Scientist: This site mixes aromatic and other greasy side chains with charges of both signs. How does a binder cover the oily parts while giving the polar ones suitable partners? The target is a bacterial DUF433 domain-containing protein: MKVRKRTELGQYIVADPDICHGQLTFKGTRIMVKSVLYYVAKDKDWDWIAQEYDGSVKREAIAEAVALANDALLEKMGEQRRAA

The starting design is a 78-residue helical minibinder: MSFEEKIEKYVNGVIEIMKKLKLDDMVDYTDKNSDFLRALKEELKKEGKIEEAKIVEEKSKKLRGARIELLNEALLSQ

The predicted pose of the binder on its target:
Amino acid sequence: MKVRKRTELGQYIVADPDICHGQLTFKGTRIMVKSVLYYVAKDKDWDWIAQEYDGSVKREAIAEAVALANDALLEKMGEQRRAA
Amino acid sequence: MSFEEKIEKYVNGVIEIMKKLKLDDMVDYTDKNSDFLRALKEELKKEGKIEEAKIVEEKSKKLRGARIELLNEALLSQ
């Protein structure tokens, strides 16, 4: 079996093909970025989010997830403008 | 039925209901039951029932674990 390479998207966030079907996760965990962003969207306090995962997701990691989401939105807007 | 078995039965019943709820309702329902267990734990501690409070805390972790798993399932299916 060949080892597939994981992709680091920042200091805290990776896409590892062997973890959660390659979804974005926090390094060293099986916690999906989607799950944390879901809680951010539900207006959960970031300390509550960290406690939900026993402190394995720090506030800095949540901030990175939000920044990456913003970057992805901006990139998508640029793609739509170029394709129009 | 022992105290531990009573809490386990309660938690398992909550988890079965969680499986039937829409995602947002499941998360909120879990919060309400987690708040109940936290209040019970604190009451037991005030009464000097430290071992029973530890049991409530341990079973409360099972409830949180179930929420994490159900959220993952819901978001992976999107």
């Amino acid at each position: 079996m060949k080892v597939r390479k994981r992709t680091e998207l920042g200091q805290y966030i990776v896409a590892d093909p062997d973890i959660c079907h390659g979804q974005l996760t926090f390094k060293g965990t099986r916690i999906m970025v989607k799950s944390v962003l879901y809680y951010v969207a539900k207006d959960k306090d970031w300390d509550w989010i960290a406690q939900e995962y026993d402190g394995s997701v720090k506030r800095e990691a949540i901030a990175e997830a939000v920044a990456l989401a913003n970057d992805a939105l901006l990139e998508k807007m640029g793609e739509q403008r170029r394709a129009a | 039925m022992s105290f531990e078995e009573k809490i386990e039965k309660y938690v398992n019943g909550v988890i079965e209901i969680m499986k039937k709820l829409k995602l947002d309702d499941m998360v909120d329902y879990t919060d309400k039951n987690s708040d109940f267990l936290r209040a019970l734990k604190e009451e037991l501690k005030k009464e000097g029932k430290i071992e029973e409070a530890k049991i409530v805390e341990e079973k409360s972790k099972k409830l949180r674990g179930a929420r994490i798993e159900l959220l993952n399932e819901a978001l992976l299916s999107q």

Colleague: Its second and third helices face the target. All the structures here are modelled, so every binding effect is a prediction, not a measurement. Each variant is compared with the reference, the best design so far.

Scientist: I'm worried E43->K/E69->D might wreck binding. Should I be?

Colleague: No, it should enhance it greatly, and this becomes the reference. Binder D69 forms a salt bridge with target R30, whereas E69 had no steady partner. Position 43 makes no lasting contact either way. Binder D31 also leaves target K44 for Y39 and W48. The new bridge plausibly helps, but neither mutation is tested alone.

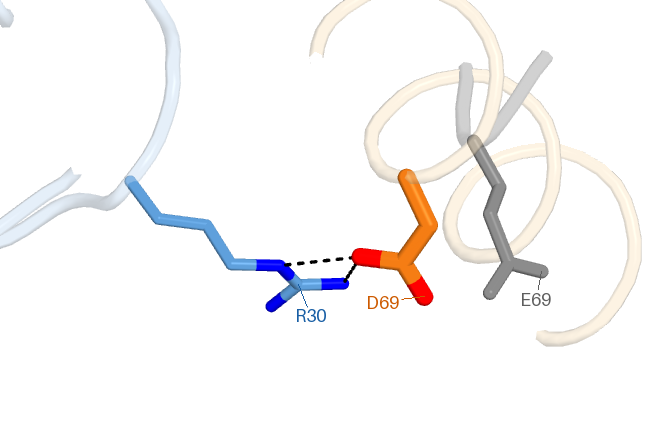
E69->D beside target R30, with the old side chain gray, the new one orange and target residues blue. Throughout, dashed lines are the polar contacts of just the one model drawn; the text goes by what most predictions agree on, which may be fewer bonds.

Scientist: What does L23->Y do to affinity?

Colleague: It lowers predicted affinity sharply. Tyrosine rests against target Y38 as leucine did, but binder L75 loses its hold on target K34 and S35. The bulkier ring may shift how the helices sit.

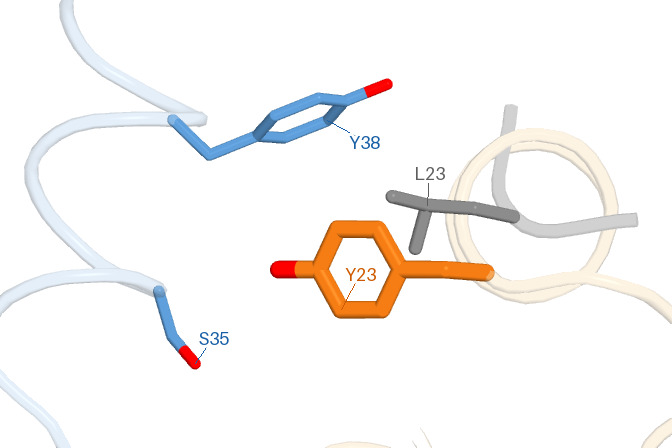
L23->Y with target S35 and Y38.

Scientist: Does the I68->D/L71->H/L76->Q variant hold on more tightly?

Colleague: Seemingly not; its predicted grip is far looser, with no reliable placement on the target. In the reference, I68 lies against target R30, I31 and Y53, L71 against S35, and L76 against H21, Q23 and M32. Making them all polar probably sacrifices the benefit of burying hydrocarbon away from water.

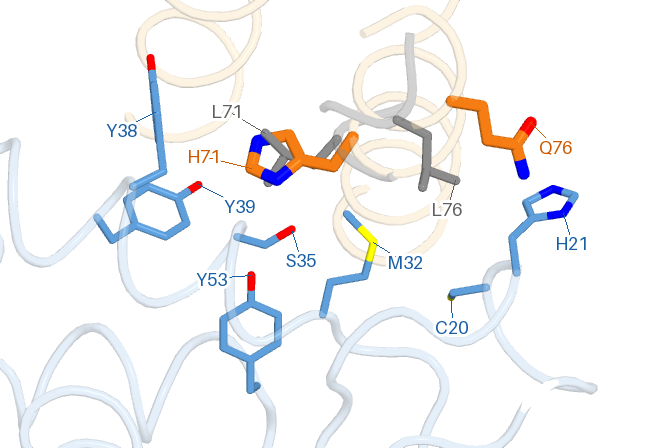
L76->Q and L71->H laid onto the earlier pose, near target H21, M32, S35 and Y39.

Scientist: Is L23->T/D35->H/R38->Y an improvement over the reference?

Colleague: No, it's a predicted step backward. T23 still meets target Y38. However, binder D35 had a hydrogen bond to target W48, and binder R38 had one to Q51's backbone, along with a salt bridge to E52. Their replacements find no steady partners, which may outweigh any relief from removing D35's charge near E52.

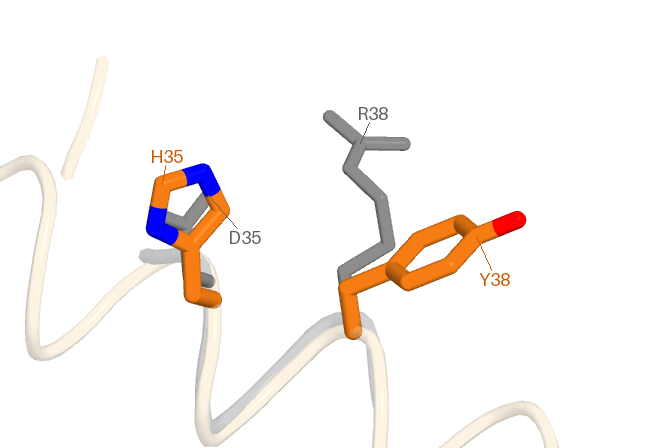
R38->Y and D35->H, with the old binder laid onto the new pose and no target residue close enough to draw.

Scientist: Should I worry about V27->W/I68->E/D69->Y?

Colleague: Yes, binding is predicted to worsen greatly, and the complex can't be modelled with confidence. Tryptophan may crowd target Y38 and Y39, where valine sat. Glutamate puts charge in I68's largely greasy niche, and tyrosine can't replace D69's salt bridge to target R30. Any of these could be responsible.

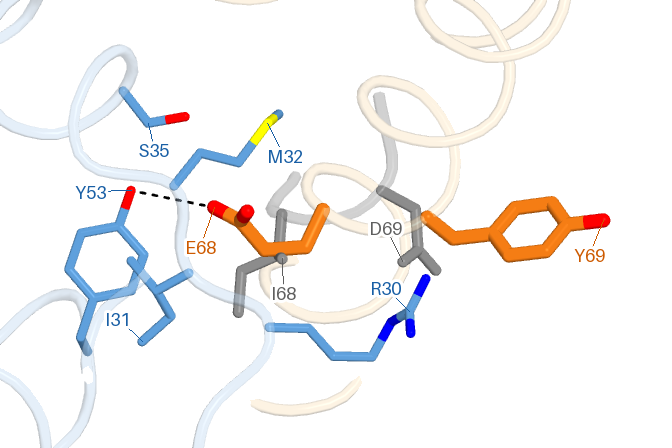
I68->E and D69->Y with target R30, I31, M32 and Y53.

Scientist: How does D35->G/I68->V/N72->S affect affinity?

Colleague: It lowers it in the predictions. Glycine gives up the hydrogen bond to target W48. Valine keeps target Y53 but trades R30 and I31 for E52. Serine loses N72's hydrogen bond to the R30 backbone and only grazes target M32 and S35. These smaller residues seem to lack the necessary reach.

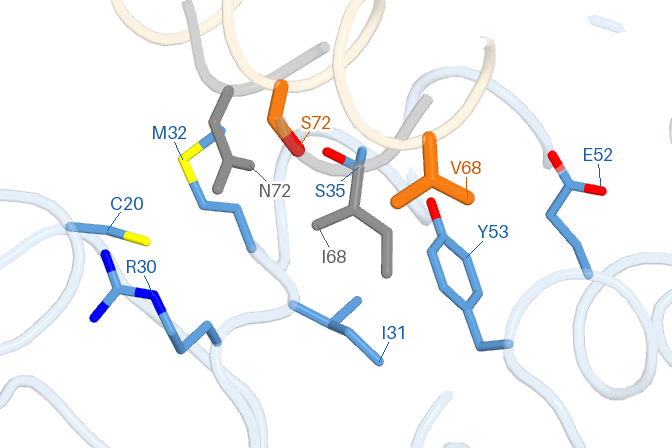
I68->V and N72->S with target R30, I31, M32, E52 and Y53.

Scientist: Does V27->A give a tighter grip?

Colleague: Seemingly yes; predicted binding improves, making this the new reference. Valine touched target Y38 and Y39. Alanine keeps only Y38, while binder L71 now reaches Y39. I infer that a small side chain here lets its neighbours settle against the tyrosines.

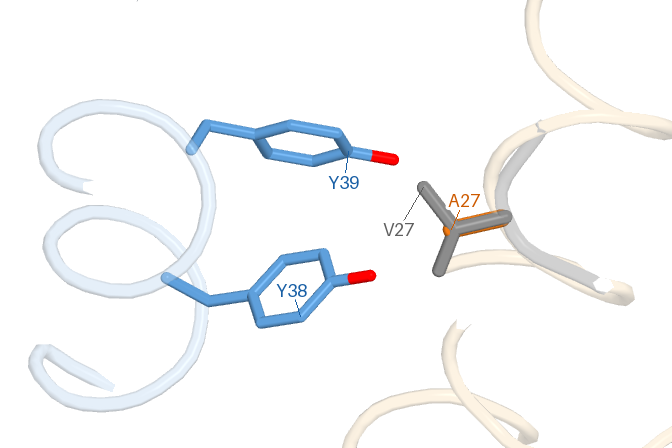
V27->A with target Y38 and Y39.

Scientist: Does D31->E/D69->E beat the reference?

Colleague: No, it's predicted to be a long step backward. Binder E31 keeps target W48 and gains a salt bridge to K44, but loses D31's hydrogen bond and close fit with Y39. E69 still pairs with target R30. The charges are unchanged, so side-chain length probably matters, perhaps by costing the Y39 contact.

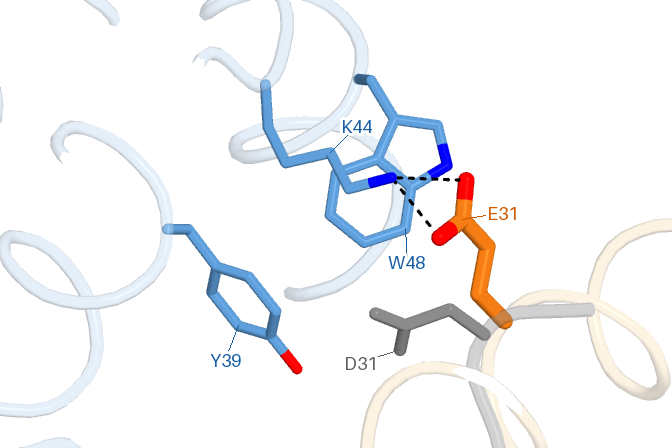
D31->E with target Y39, K44 and W48.

Scientist: Could D25->K/K45->I damage binding?

Colleague: It's predicted to leave binding about where it is, so the reference stays. Both positions are on the binder's second helix, and neither engages the target steadily before or after.

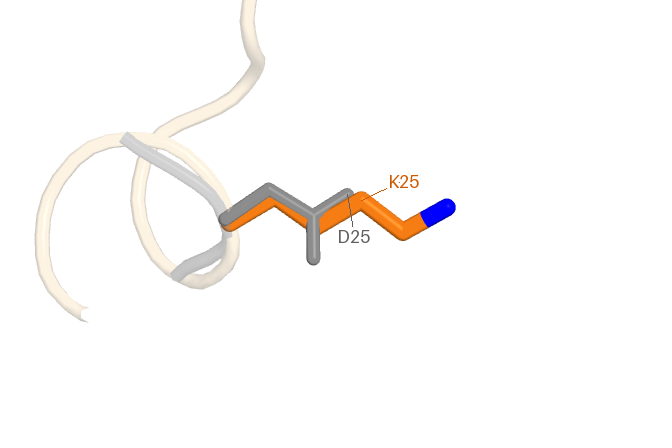
D25->K, with no target residue close enough to draw.

Scientist: What happens to affinity with L71->I?

Colleague: Predicted affinity drops steeply. Both isomers touch target Y39, so the contacts don't explain it. Isoleucine branches closer to the backbone, which may suit the helix or this tight spot less well.

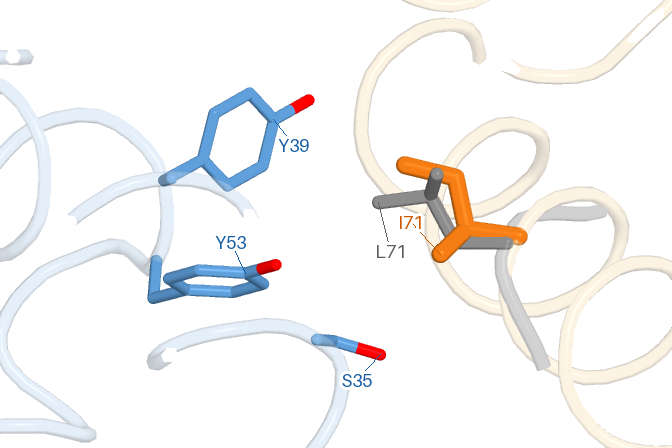
L71->I with target S35, Y39 and Y53.

Scientist: Does E57->S/I68->L/L76->Y hold the target more firmly?

Colleague: Seemingly not; the modelled grip loosens a great deal. S57 removes a like-charge approach to target D54, but L68 loses target Y53, and Y76 swaps target M32 for H21 while keeping Q23. Binder L75 loses M32 too. Poorer coverage of these greasy residues is a likely cost.

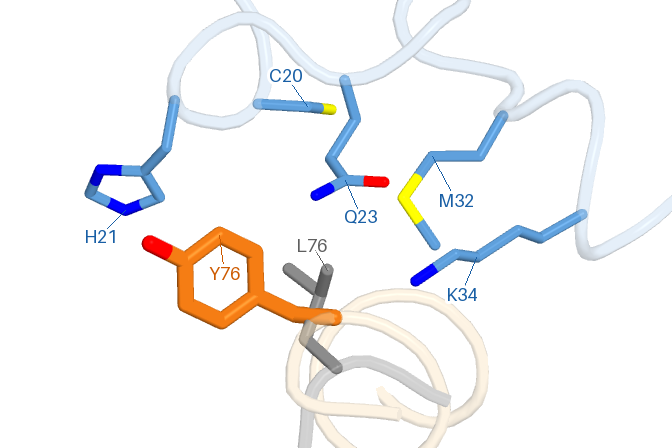
L76->Y with target H21, Q23 and M32.

Scientist: Is S34->N/E57->D/L75->Q an improvement?

Colleague: No, it's a large predicted setback. Binder N34 keeps serine's hydrogen bond to target E52, and D57 avoids target D54. Q75 stays near target M32 and K34 and adds hydrogen bonds to K34's backbone and S35, while binder D35 loses its bond to target W48. Polar groups give up water to make such bonds, so they may not repay the loss of leucine.

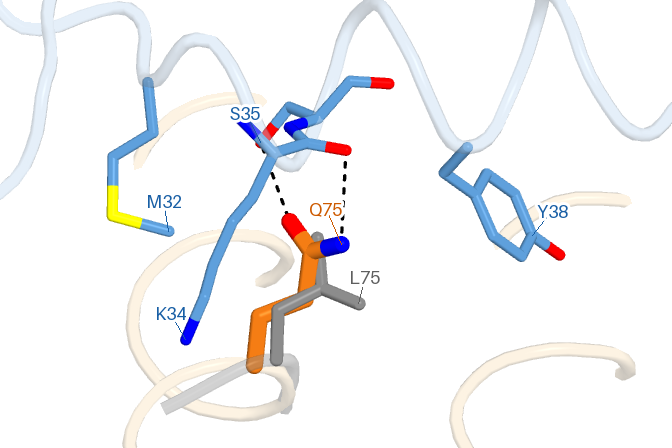
L75->Q with target M32, K34 and S35.

Scientist: I'm uneasy about R64->A/I68->L. Should I be?

Colleague: Yes, binding is predicted to suffer badly, and no dependable binding arrangement emerges. Binder R64 lay along target E52 and formed a salt bridge with D54, which alanine cannot do. Leucine also reshapes the contact with target R30, I31 and Y53, so I can't blame the lost arginine alone.

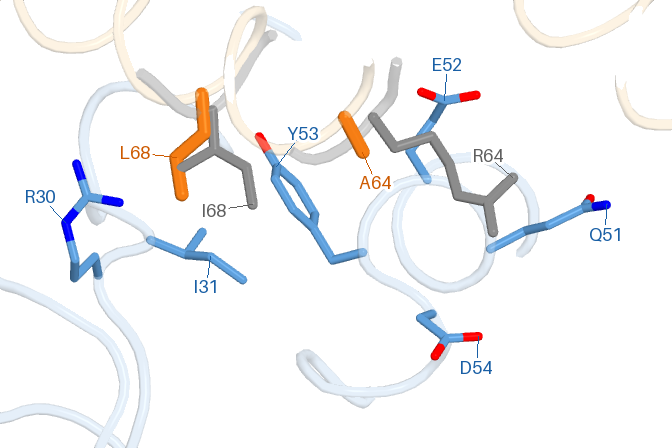
I68->L and R64->A with target R30, I31, E52, Y53 and D54.

Scientist: What does K45->I do by itself?

Colleague: Nothing meaningful; predicted affinity holds steady, and the reference is unchanged. Neither side chain has a lasting target contact, consistent with the earlier paired variant.

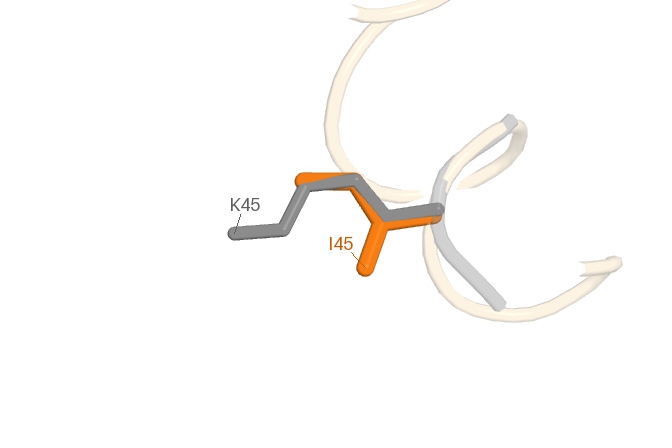
K45->I, with no target residue close enough to draw.

Scientist: Does R67->F/N72->K tighten the hold?

Colleague: Seemingly not; the predicted hold is far weaker, and the binder's placement becomes uncertain. Binder R67 engaged target E52 through both its charge and its backbone, and phenylalanine can do neither. K72 would put a long cation where asparagine bonded to the backbone of target R30, itself positively charged.

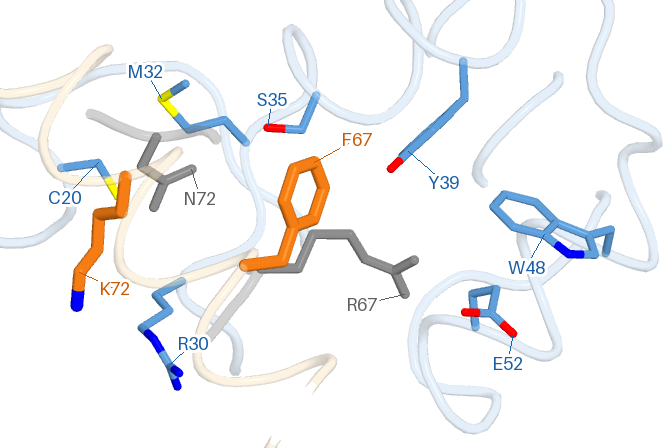
N72->K and R67->F laid onto the earlier pose, near target R30, M32 and E52.

Scientist: Is L23->F/L76->M better than the reference?

Colleague: No, it's predicted to be much worse. F23 still touches target Y38, but binder D24 loses its hydrogen bond to that tyrosine, and binder L71 loses Y39. M76 moves from target Q23 and M32 to C20 and H21. Staying hydrophobic is apparently not enough if the shape changes.

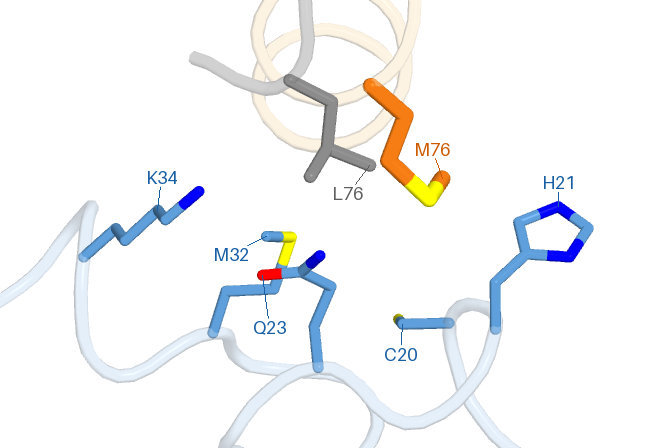
L76->M with target C20, H21, Q23 and M32.

Scientist: Might K6->E/M18->A/S60->G hurt binding?

Colleague: No, it should enhance it, and this variant becomes the reference. Positions 6 and 18 on the first helix and 60 on the third have no steady target contacts, before or after. Elsewhere, binder D24 gains a salt bridge to target K42, L71 adds target S35, and binder E57 no longer sits close to target D54. The effect looks indirect, and I can't assign it to one mutation.

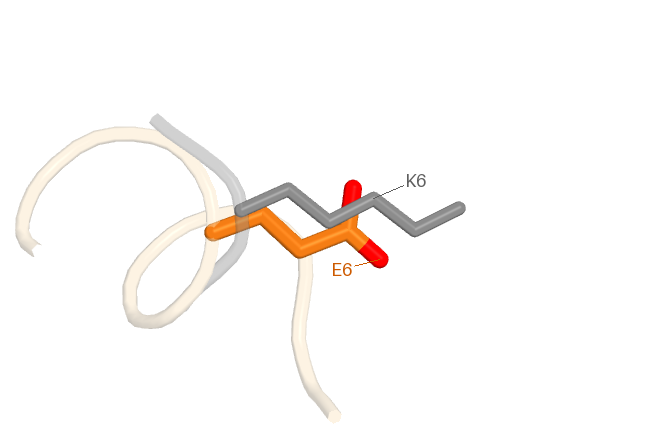
K6->E, with no target residue close enough to draw.

Scientist: What does D24->N/D31->S/L76->A do to affinity?

Colleague: It cuts predicted affinity heavily. N24 keeps the hydrogen bond to target Y38 but, being neutral, loses the K42 bridge. S31 keeps target W48 but loses Y39, and A76 no longer reaches target Q23 or M32. The losses span both contacting helices and probably add up.

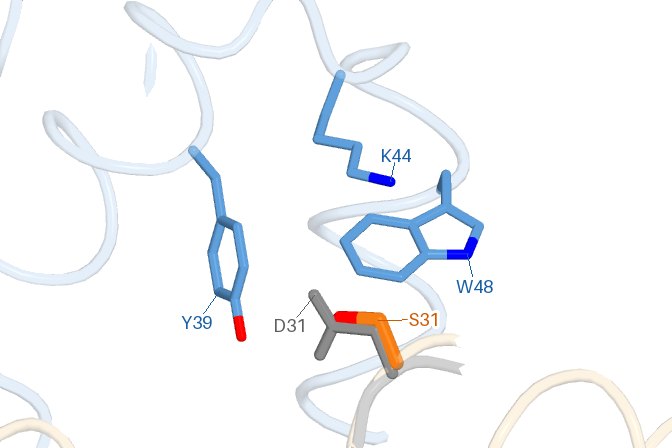
D31->S with target Y39, K44 and W48.

Scientist: Does G65->Q/L71->I grip more tightly?

Colleague: Seemingly not; the predicted grip slackens greatly. Glycine's backbone hydrogen bond to target R30 gives way to one from glutamine's side chain. I71 keeps target S35 and Y39, though binder R67 fits less closely against target E52. L71->I was already costly alone, so glutamine's own effect is unclear.

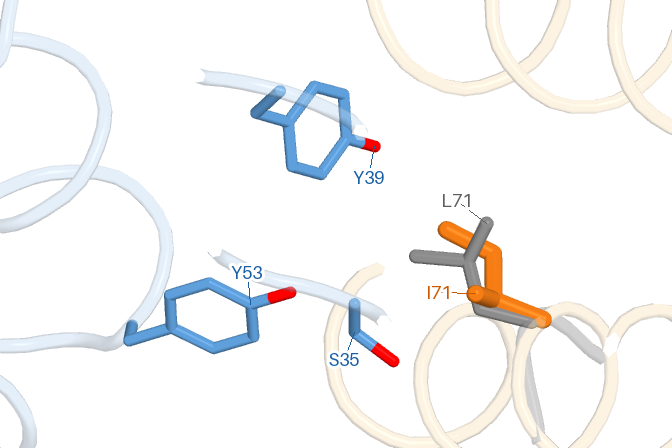
L71->I with target S35, Y39 and Y53.

Scientist: Which design comes out best overall?

Colleague: The one carrying K6->E/M18->A/V27->A/E43->K/S60->G/E69->D. It is predicted to bind far better than the start, with a confidently modelled interface. Its sequence is: MSFEEEIEKYVNGVIEIAKKLKLDDMADYTDKNSDFLRALKEKLKKEGKIEEAKIVEEKGKKLRGARIDLLNEALLSQ

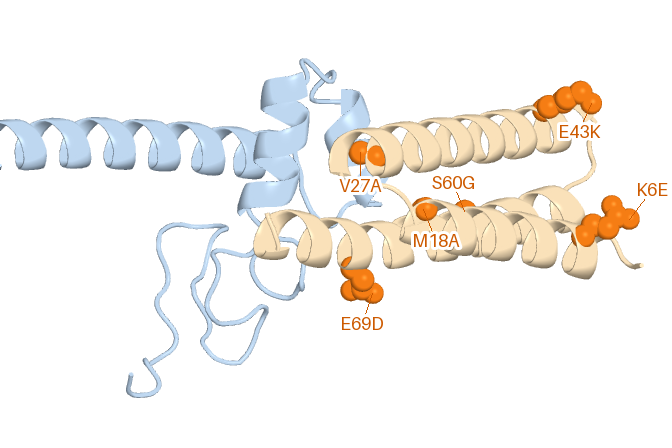
The final complex, with the target pale blue, the binder pale orange and side chains that differ from the start as orange spheres.

Scientist: So what does this target want from a binder?

Colleague: The predictions favor precisely shaped aliphatic side chains on the third helix: I68 against target I31 and Y53, L71 against S35 and Y39, and L75 and L76 around M32. Polar partners flank them, with binder R64 and R67 facing target D54 and E52, D69 pairing with R30, and G65 and N72 hydrogen-bonding to that same arginine.

On the second helix, they favor L23 and a small A27 beside target Y38. Binder D24 serves target Y38 and K42, D31 and D35 serve the Y39 and W48 patch, and binder S34 and R38 serve E52.

The clearest single-mutation lessons are alanine over valine at 27, leucine over tyrosine at 23, and leucine over isoleucine at 71. The rest leans largely on combined mutations and modelled contacts. That evidence argues against polar replacements in the greasy patch, removing the interface arginines, and assuming that a similar side chain will fit equally well.